Target: DUF1330 domain-containing protein, MKAYWITRCHVHNADEYAEYVSLAGPAITGHGGKFLVRGGAQVELEGGPYERTVLVEFNSMEEANACYHSVEYKNALAFSENSSNRHVVLVEGVE

Starting nanobody, numbered sequentially along the chain: QVQLVESGGGLVQAGGSLRLSCAASGNIPRIATMGWYRQTPGSQRELVATIVMDRRRGAGNTNYVDSVKGRFTISGDNAKNTVYLQMSSLKPEDTAVYYCNLEQFDKETLGEEEYWGQGTQVTVSS

Modelled complex:
Amino acid sequence: MKAYWITRCHVHNADEYAEYVSLAGPAITGHGGKFLVRGGAQVELEGGPYERTVLVEFNSMEEANACYHSVEYKNALAFSENSSNRHVVLVEGVE
Amino acid sequence: QVQLVESGGGLVQAGGSLRLSCAASGNIPRIATMGWYRQTPGSQRELVATIVMDRRRGAGNTNYVDSVKGRFTISGDNAKNTVYLQMSSLKPEDTAVYYCNLEQFDKETLGEEEYWGQGTQVTVSS
């Protein structure tokens, strides 16, 4: 079953968040993640502001979970904790 | 606008070595992720290696796909805006077009900008 990593993000310190992004991108790609949405233009219909959305596809929930708990991704997280408010979920696809 | 120029590709026998270079020019951000991807005909580009190029903290924080760990080394020179891929113990499976990539987080749009080089062919014969 495919797995999807979904981030809805409000950025309040863009300089620090840029450091998170620079580390998180390679961590995700290196663990088999394929970015389907990566901060593209969006229309917020309800709720917010969560002006940045990321959607990543993994081949399995196990791969997605391993990525999130990896040393590479944990190094990136240090730069998101005080720069943003995020809702991050891993969810199984329809398979 | 950023431009990327790769060099260093070519033909090499299995077990041999090559060093790829990618020079960036234009409006280079303080922090960006640079790296190498490779592609064979009929496939999507796949990650090979990345490095964070930080003008304040220096080049570091490398990442590699498993198939090249221990054989390839990525490095960066902030003074020249250049990244290198040292490829050792080359295998026929490493044959591909190698593309340089630069990704930067746009602080205004909160999205990513990507730039790609034209690619350099690496061919590993048995």
């Amino acid at each position: 079953m495919k797995a999807y990593w979904i981030t809805r993000c409000h950025v309040h310190n863009a300089d620090e968040y840029a450091e998170y992004v620079s580390l998180a991108g390679p961590a995700i790609t290196g663990h088999g993640g394929k970015f389907l949405v990566r901060g593209g233009a969006q229309v917020e219909l309800e709720g917010g502001p969560y002006e940045r959305t990321v959607l990543v596809e993994f081949n399995s929930m196990e791969e997605a979970n391993a990525c999130y708990h990896s040393v590479e991704y944990k190094n990136a997280l240090a730069f998101s904790e005080n720069s943003s408010n995020r809702h991050v979920v891993l969810v199984e696809g329809v398979e | 606008q950023v431009q990327l120029v790769e060099s260093g590709g070519g033909l090499v026998q299995a077990g041999g070595s090559l060093r790829l270079s990618c020079a960036a020019s234009g409006n280079i951000p303080r922090i960006a992720t640079m790296g190498w991807y490779r592609q064979t005909p009929g496939s999507q580009r796949e990650l090979v290696a990345t490095i964070v190029m930080d003008r304040r903290r220096g080049a570091g924080n490398t990442n590699y796909v498993d198939s090249v760990k221990g054989r390839f080394t990525i490095s960066g020179d902030n003074a020249k805006n250049t990244v290198y891929l040292q490829m050792s113990s080359l295998k026929p499976e490493d044959t591909a077009v190698y593309y340089c990539n630069l990704e930067q987080f746009d602080k205004e749009t909160l999205g990513e900008e990507e730039y790609w080089g034209q690619g350099t062919q690496v061919t590993v014969s048995s």

Everything said here about structures and binding comes from computational prediction rather than measurement.

## Round 1: L110I, E112K

With L110I and E112K in CDR3, predicted binding is sharply reduced. The binder's Leu110 lay against target Val11 and Glu51, while Glu112 formed salt bridges with target Arg38 and Arg52. The variant cannot be placed reliably. A lysine facing those arginines plausibly causes repulsion, though the branched isoleucine may also contribute.

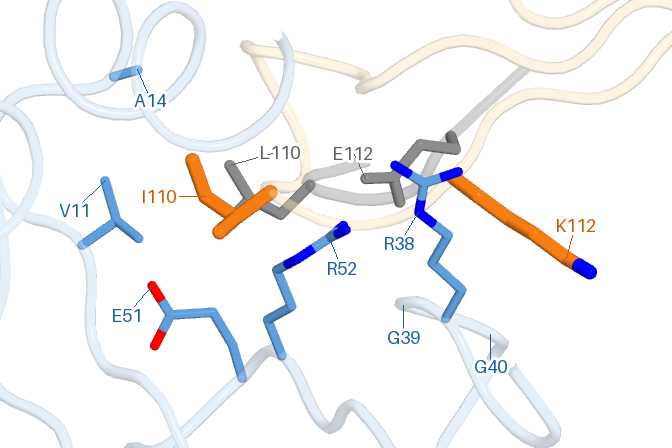
L110I and E112K near target Val11, Arg38, Glu51 and Arg52, with old side chains gray, new ones orange and target residues blue. These views use one predicted model apiece and draw its polar contacts as dashes; some don't hold up in repeat predictions, and the text doesn't count them.

## Round 2: K107V, E112D

Computed binding goes up with K107V and E112D. Val107 gives up the lysine's salt bridge to target Asp15 but still touches Ala14, and binder Arg30 and Arg56 now pair with Asp15 instead. The shorter Asp112 loses target Val21 yet keeps its bridges to Arg38 and Arg52. Either mutation could explain the gain, and both enter the parent sequence.

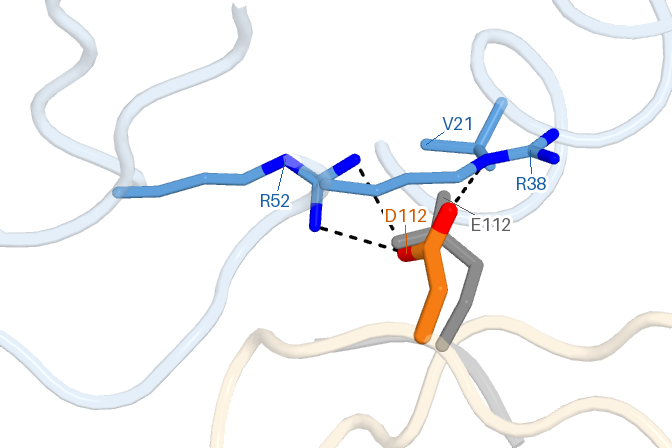
E112D beside target Val21, Arg38 and Arg52.

## Round 3: R55K, G111R, E113Y

The combination of R55K, G111R and E113Y is favored by the calculation. In CDR3, Arg111 rests against target Gly39, which the glycine only grazed. Positions 55 and 113 make no lasting contact before or after, and binder Thr50 and Phe105 lose some packing, so the contacts explain little. All three mutations are carried forward.

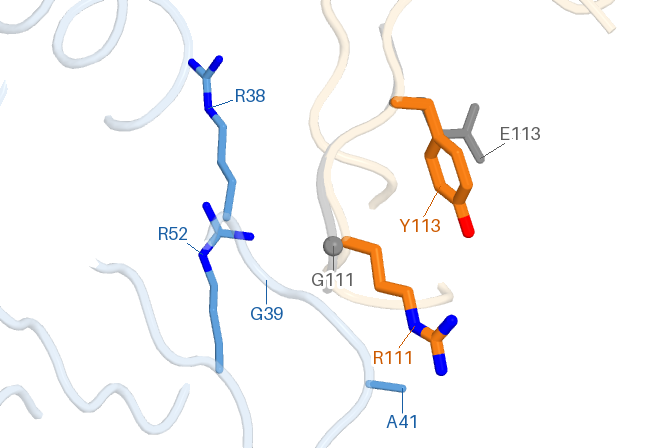
G111R and E113Y near target Arg38, Gly39, Ala41 and Arg52.

## Round 4: V52I, R57G, F105Y

Together, V52I, R57G and F105Y underperform badly in silico. Ile52 adds target Leu23 to its contact with Ser22, and Tyr105 keeps the phenylalanine's neighbors while adding Ala14. Gly57, however, forfeits the salt bridge to target Glu19 and the contact with Phe79. Binder Arg56 also loses Asp15, and Leu110 loses Val11 and Glu51. These losses may outweigh the new packing; the parent sequence stays.

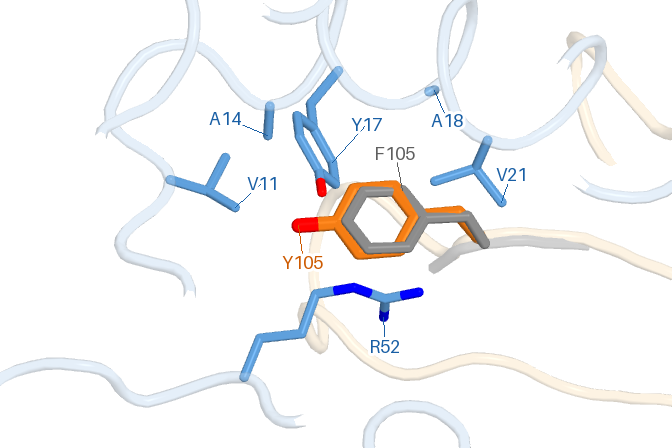
F105Y among target Ala14, Tyr17, Ala18, Val21 and Arg52.

## Round 5: V52H, E103Y

V52H with E103Y is predicted to destabilize the complex greatly. His52 touches target Ser22 as the valine did. Tyr103 reaches target Val21 but replaces the salt bridge to Arg38 with a hydrogen bond, probably a poorer match for a charged partner. In CDR1, Arg30 and Ile31 also lose target Glu19.

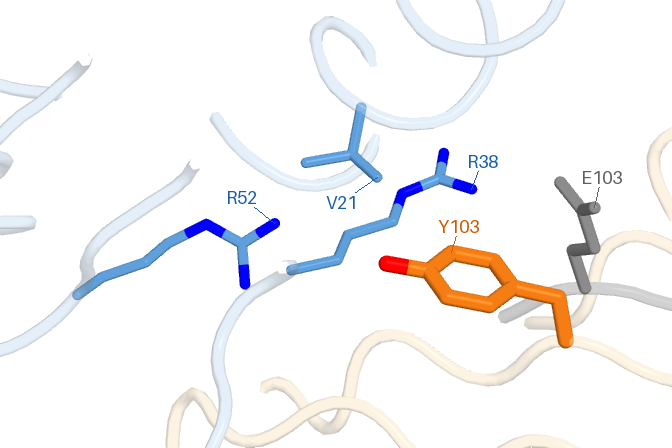
E103Y beside target Val21, Arg38 and Arg52.

## Round 6: E103H, D112N

E103H and D112N lower computed binding. His103 only brushes target Arg38, and Asn112 keeps packing there but has just a hydrogen bond to Arg52. The acids' salt bridges are gone, which suggests that these target arginines need negative charge more than polarity alone.

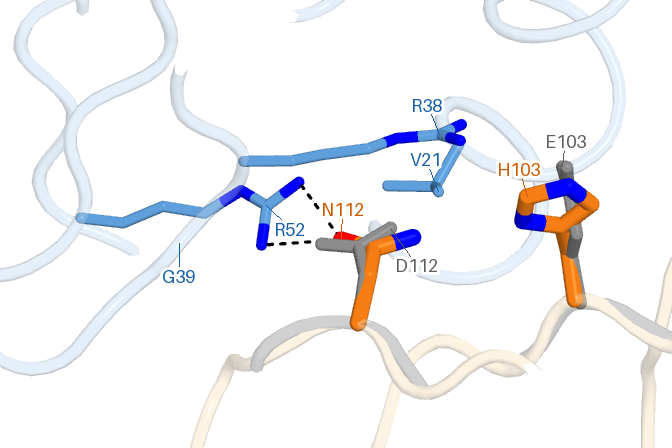
D112N and E103H near target Arg38 and Arg52.

## Round 7: I31T, R56H, L110F

The calculation disfavors I31T, R56H and L110F as a set. Ile31 covered target Ala18, Glu19 and Ser22, whereas the smaller threonine just skims Ser22. His56 lacks the arginine's bridges to target Asp15 and Glu19. Phe110 keeps the leucine's contacts and adds Ala14, so the weakened hold of CDR1 and CDR2 seems the likelier cause.

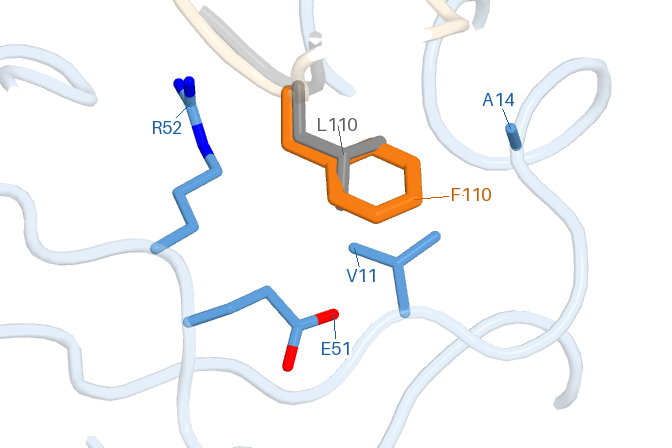
L110F beside target Val11, Ala14, Glu51 and Arg52.

## Round 8: I31F, V107W, L110K

Predicted binding falls steeply with I31F, V107W and L110K, and no dependable arrangement of the complex emerges. Large rings replace aliphatic side chains that met the target helix around Ala14 and Ala18, and a charge replaces the leucine beside target Val11. Crowding and lost hydrophobic contact are both possible.

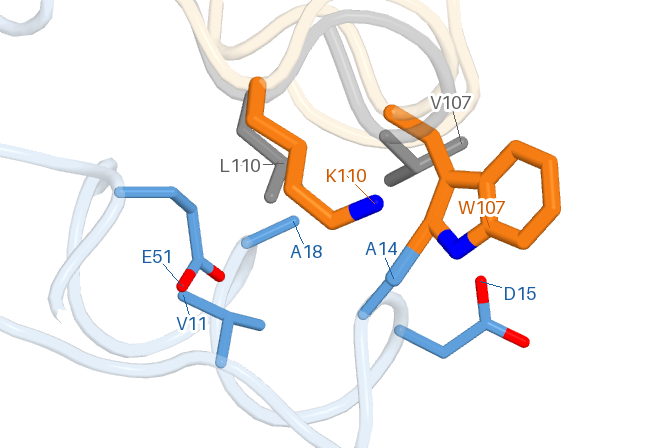
L110K and V107W near target Val11, Ala14, Asp15, Ala18 and Glu51.

## Round 9: V52T, F105W, V107M

The variant carrying V52T, F105W and V107M is strongly disfavored by the calculation. Trp105 extends to target Val11 and Ala14, and Met107 to Asp15 and Ala18. Meanwhile, Thr52 loosens the contact with target Ser22, and binder Leu110 loses Val11, perhaps displaced by the tryptophan. Touching more target residues need not mean a better fit.

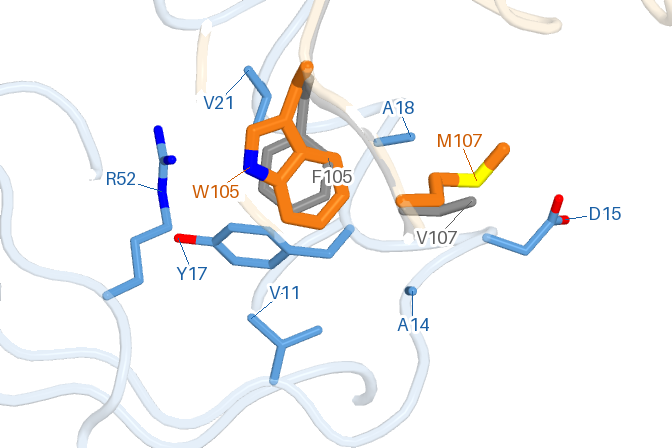
F105W and V107M near target Val11, Ala14, Tyr17, Ala18 and Val21.

## Round 10: T50I, R111A

Computed binding goes down with T50I and R111A. Ile50 sits more firmly on target Pro26 than the threonine did, but binder Thr33 loses its hydrogen bond to the Ser22 backbone. Ala111 gives up the arginine's packing against target Gly39. This fits a useful role for Arg111, without isolating it.

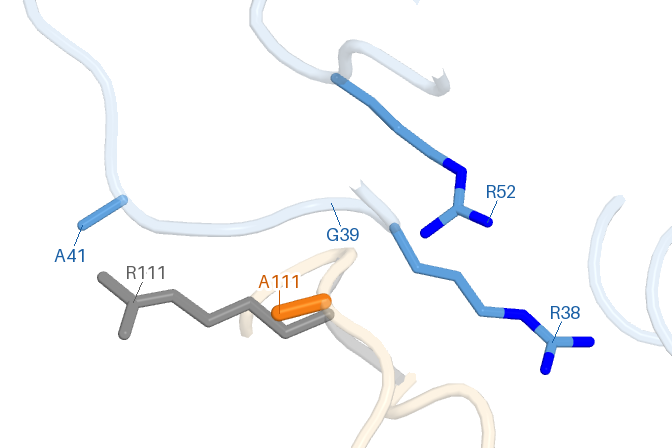
R111A near target Arg38, Gly39, Ala41 and Arg52.

## Round 11: I31G, F105Y

I31G paired with F105Y greatly reduces predicted binding, leaving the binder's placement uncertain. Glycine removes the side chain that covered target Ala18, Glu19 and Ser22. Tyrosine brings a hydroxyl into the largely nonpolar site by target Tyr17 and Val21. Both Tyr105 variants fare very poorly, though each carries other mutations.

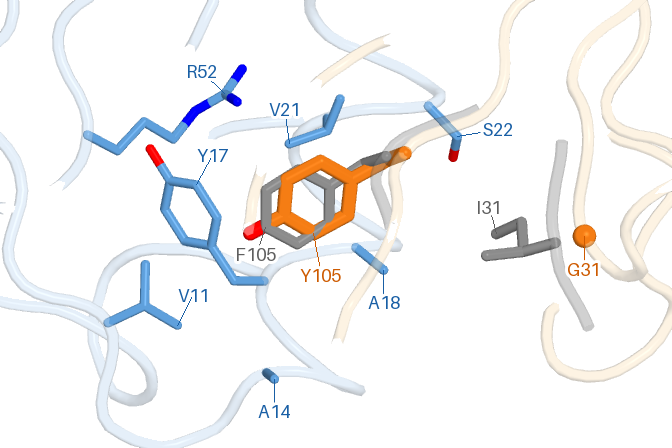
F105Y and I31G near target Tyr17, Ala18, Val21, Ser22 and Arg52.

## Round 12: G58P, D112E

G58P and D112E underperform the parent sequence in silico. Position 58 in CDR2 makes no lasting contact either way. Glu112 keeps the salt bridges and regains target Val21, while binder Arg30 loses its bridge to Glu19. The result agrees with round 2 in pointing toward aspartate, but proline could instead be straining CDR2.

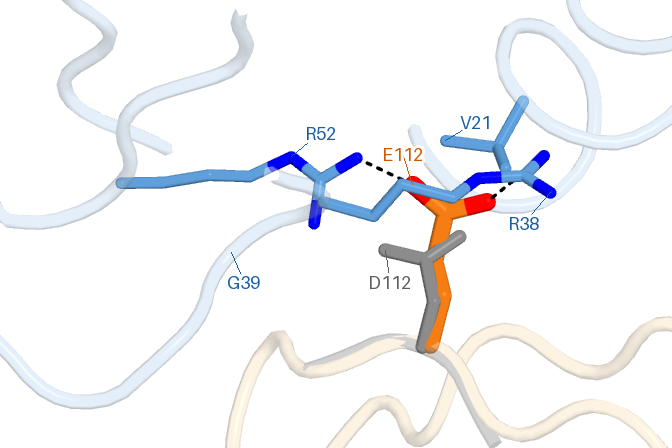
D112E beside target Val21, Arg38, Gly39 and Arg52.

## Round 13: T33V, R57K

With T33V and R57K, predicted binding is improved. In CDR1, Val33 exchanges the threonine's hydrogen bond to the target Ser22 backbone for packing against that residue, and keeps Pro26. A nonpolar group may suit this stretch of helix. Lys57 loses target Phe79 but, unlike the earlier glycine, preserves the bridge to Glu19. Both mutations join the parent sequence.

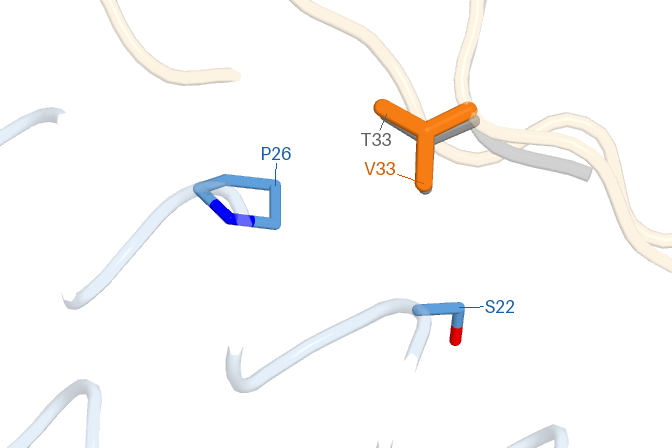
T33V against target Ser22 and Pro26.

## Round 14: F105R, L110G

F105R and L110G are predicted to destabilize the complex severely, and the model finds no trustworthy binding position. Phe105 nestled among target Tyr17, Ala18, Val21 and Arg52, where an arginine would bring positive charge next to positive charge. Gly110 has no side chain to cover target Val11. Losing both hydrophobic anchors probably unseats CDR3.

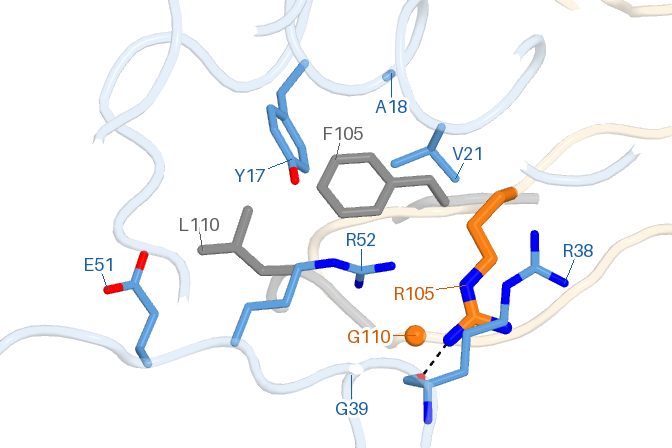
F105R and L110G near target Tyr17, Ala18, Val21, Glu51 and Arg52.

## Round 15: I31N, L110H

Computed binding goes down sharply with I31N and L110H. Asn31 makes only faint contact with target Ala18 and Glu19, which the isoleucine covered. His110 retains the leucine's contacts and adds a hydrogen bond to target Glu51. The contacts hardly account for so large a drop, although partly burying polar groups may be costly.

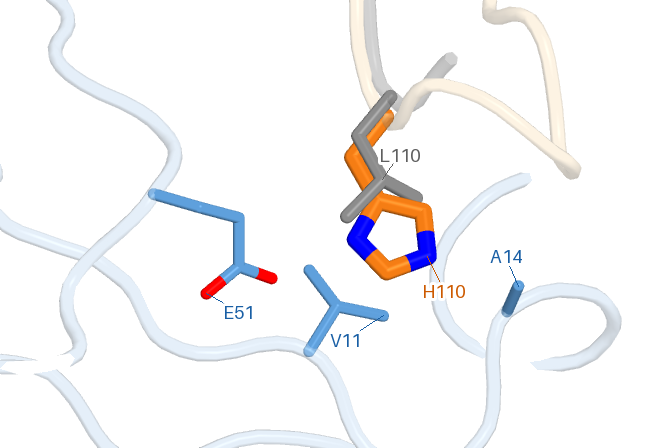
L110H beside target Val11, Ala14 and Glu51.

## Round 16: R30K, I31L

R30K and I31L leave predicted binding essentially unchanged. Lys30 lacks the arginine's bridges to target Asp15 and Glu19. Leu31 keeps Ala18 and Glu19 and adds Ser22, and binder Asp54 no longer sits close to the like-charged Glu19. Gains and losses may cancel, and the parent sequence is retained.

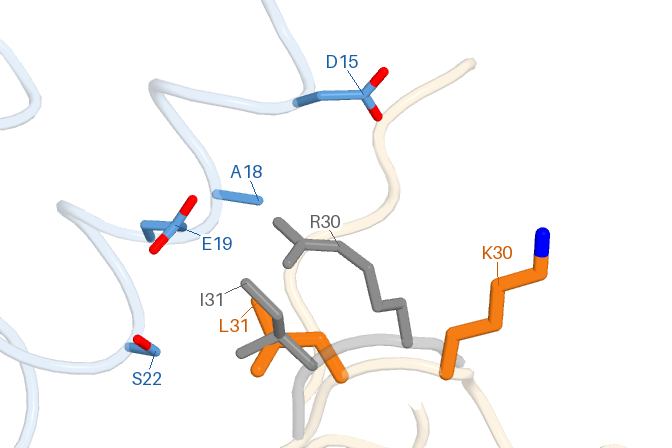
I31L and R30K near target Asp15, Ala18, Glu19 and Ser22.

## Round 17: I31K, R56K

After I31K and R56K, computed binding is about level with the parent sequence. Lys31 trades the isoleucine's packing for a salt bridge to target Glu19, while Lys56 loses the bridge to Asp15. Position 31 therefore seems to tolerate a long cationic side chain too. Neither mutation is kept.

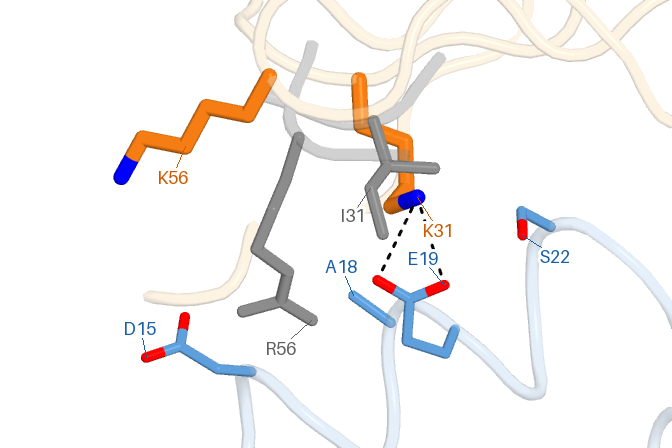
I31K and R56K near target Asp15, Ala18, Glu19 and Ser22.

## Round 18: E103G, L110R, D112P

The calculation heavily disfavors E103G, L110R and D112P together, and yields no reliable bound structure. The acids that paired with target Arg38 and Arg52 are gone. Arg110 adds positive charge where the leucine's backbone bonded to Arg52, and proline may distort the loop.

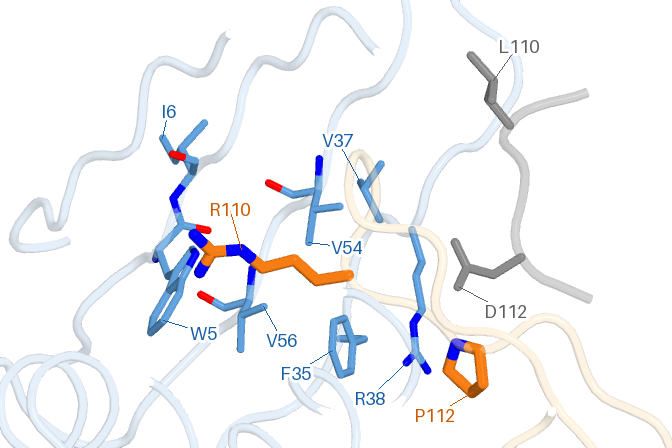
L110R and D112P, with the variant laid onto the parent's pose, near target Trp5, Phe35, Val37 and Arg38.

## What the target wants

The best design is the parent sequence from round 13, carrying T33V, R55K, R57K, K107V, G111R, E112D and E113Y. Its predicted binding is far better than that of the start, and its interface is modelled with confidence.

Final sequence: QVQLVESGGGLVQAGGSLRLSCAASGNIPRIAVMGWYRQTPGSQRELVATIVMDKRKGAGNTNYVDSVKGRFTISGDNAKNTVYLQMSSLKPEDTAVYYCNLEQFDVETLRDYEYWGQGTQVTVSS

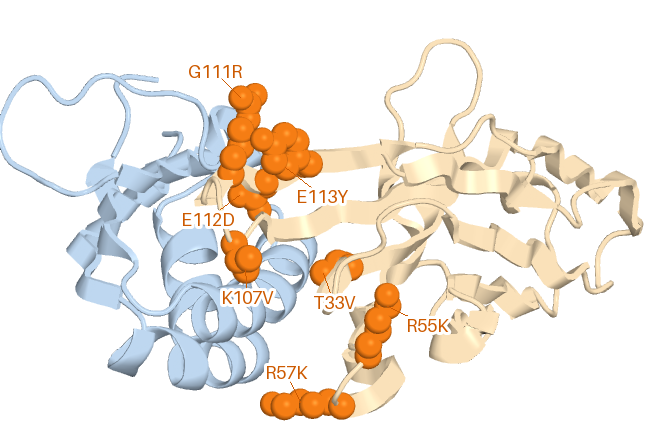
The final complex, with the target pale blue, the binder pale orange and side chains that differ from the start as orange spheres.

Every round changes several positions, so single-residue preferences remain inferences. The predictions favor acids at binder positions 103 and 112, facing target Arg38 and Arg52, with aspartate perhaps preferable at 112. Across the interface, they favor basic residues at 30, 56 and 57, facing target Asp15 and Glu19, though individual bridges there appear replaceable.

For packing, the predictions favor binder Phe105 against target Tyr17, Ala18 and Val21, and Leu110 against Val11 and Glu51. Valines at 33, 52 and 107 meet the target helices at Pro26, Ser22 and Ala14, and Arg111 meets the loop at Gly39. Position 31 accepts isoleucine, leucine or lysine. Framework Leu47 and Asn61 touch target Thr29 and Leu23 but are never varied.

The predictions argue against removing the CDR3 acids, enlarging or adding polarity to Phe105, putting glycine or basic residues at 110, and placing glycine or short polar residues at 31.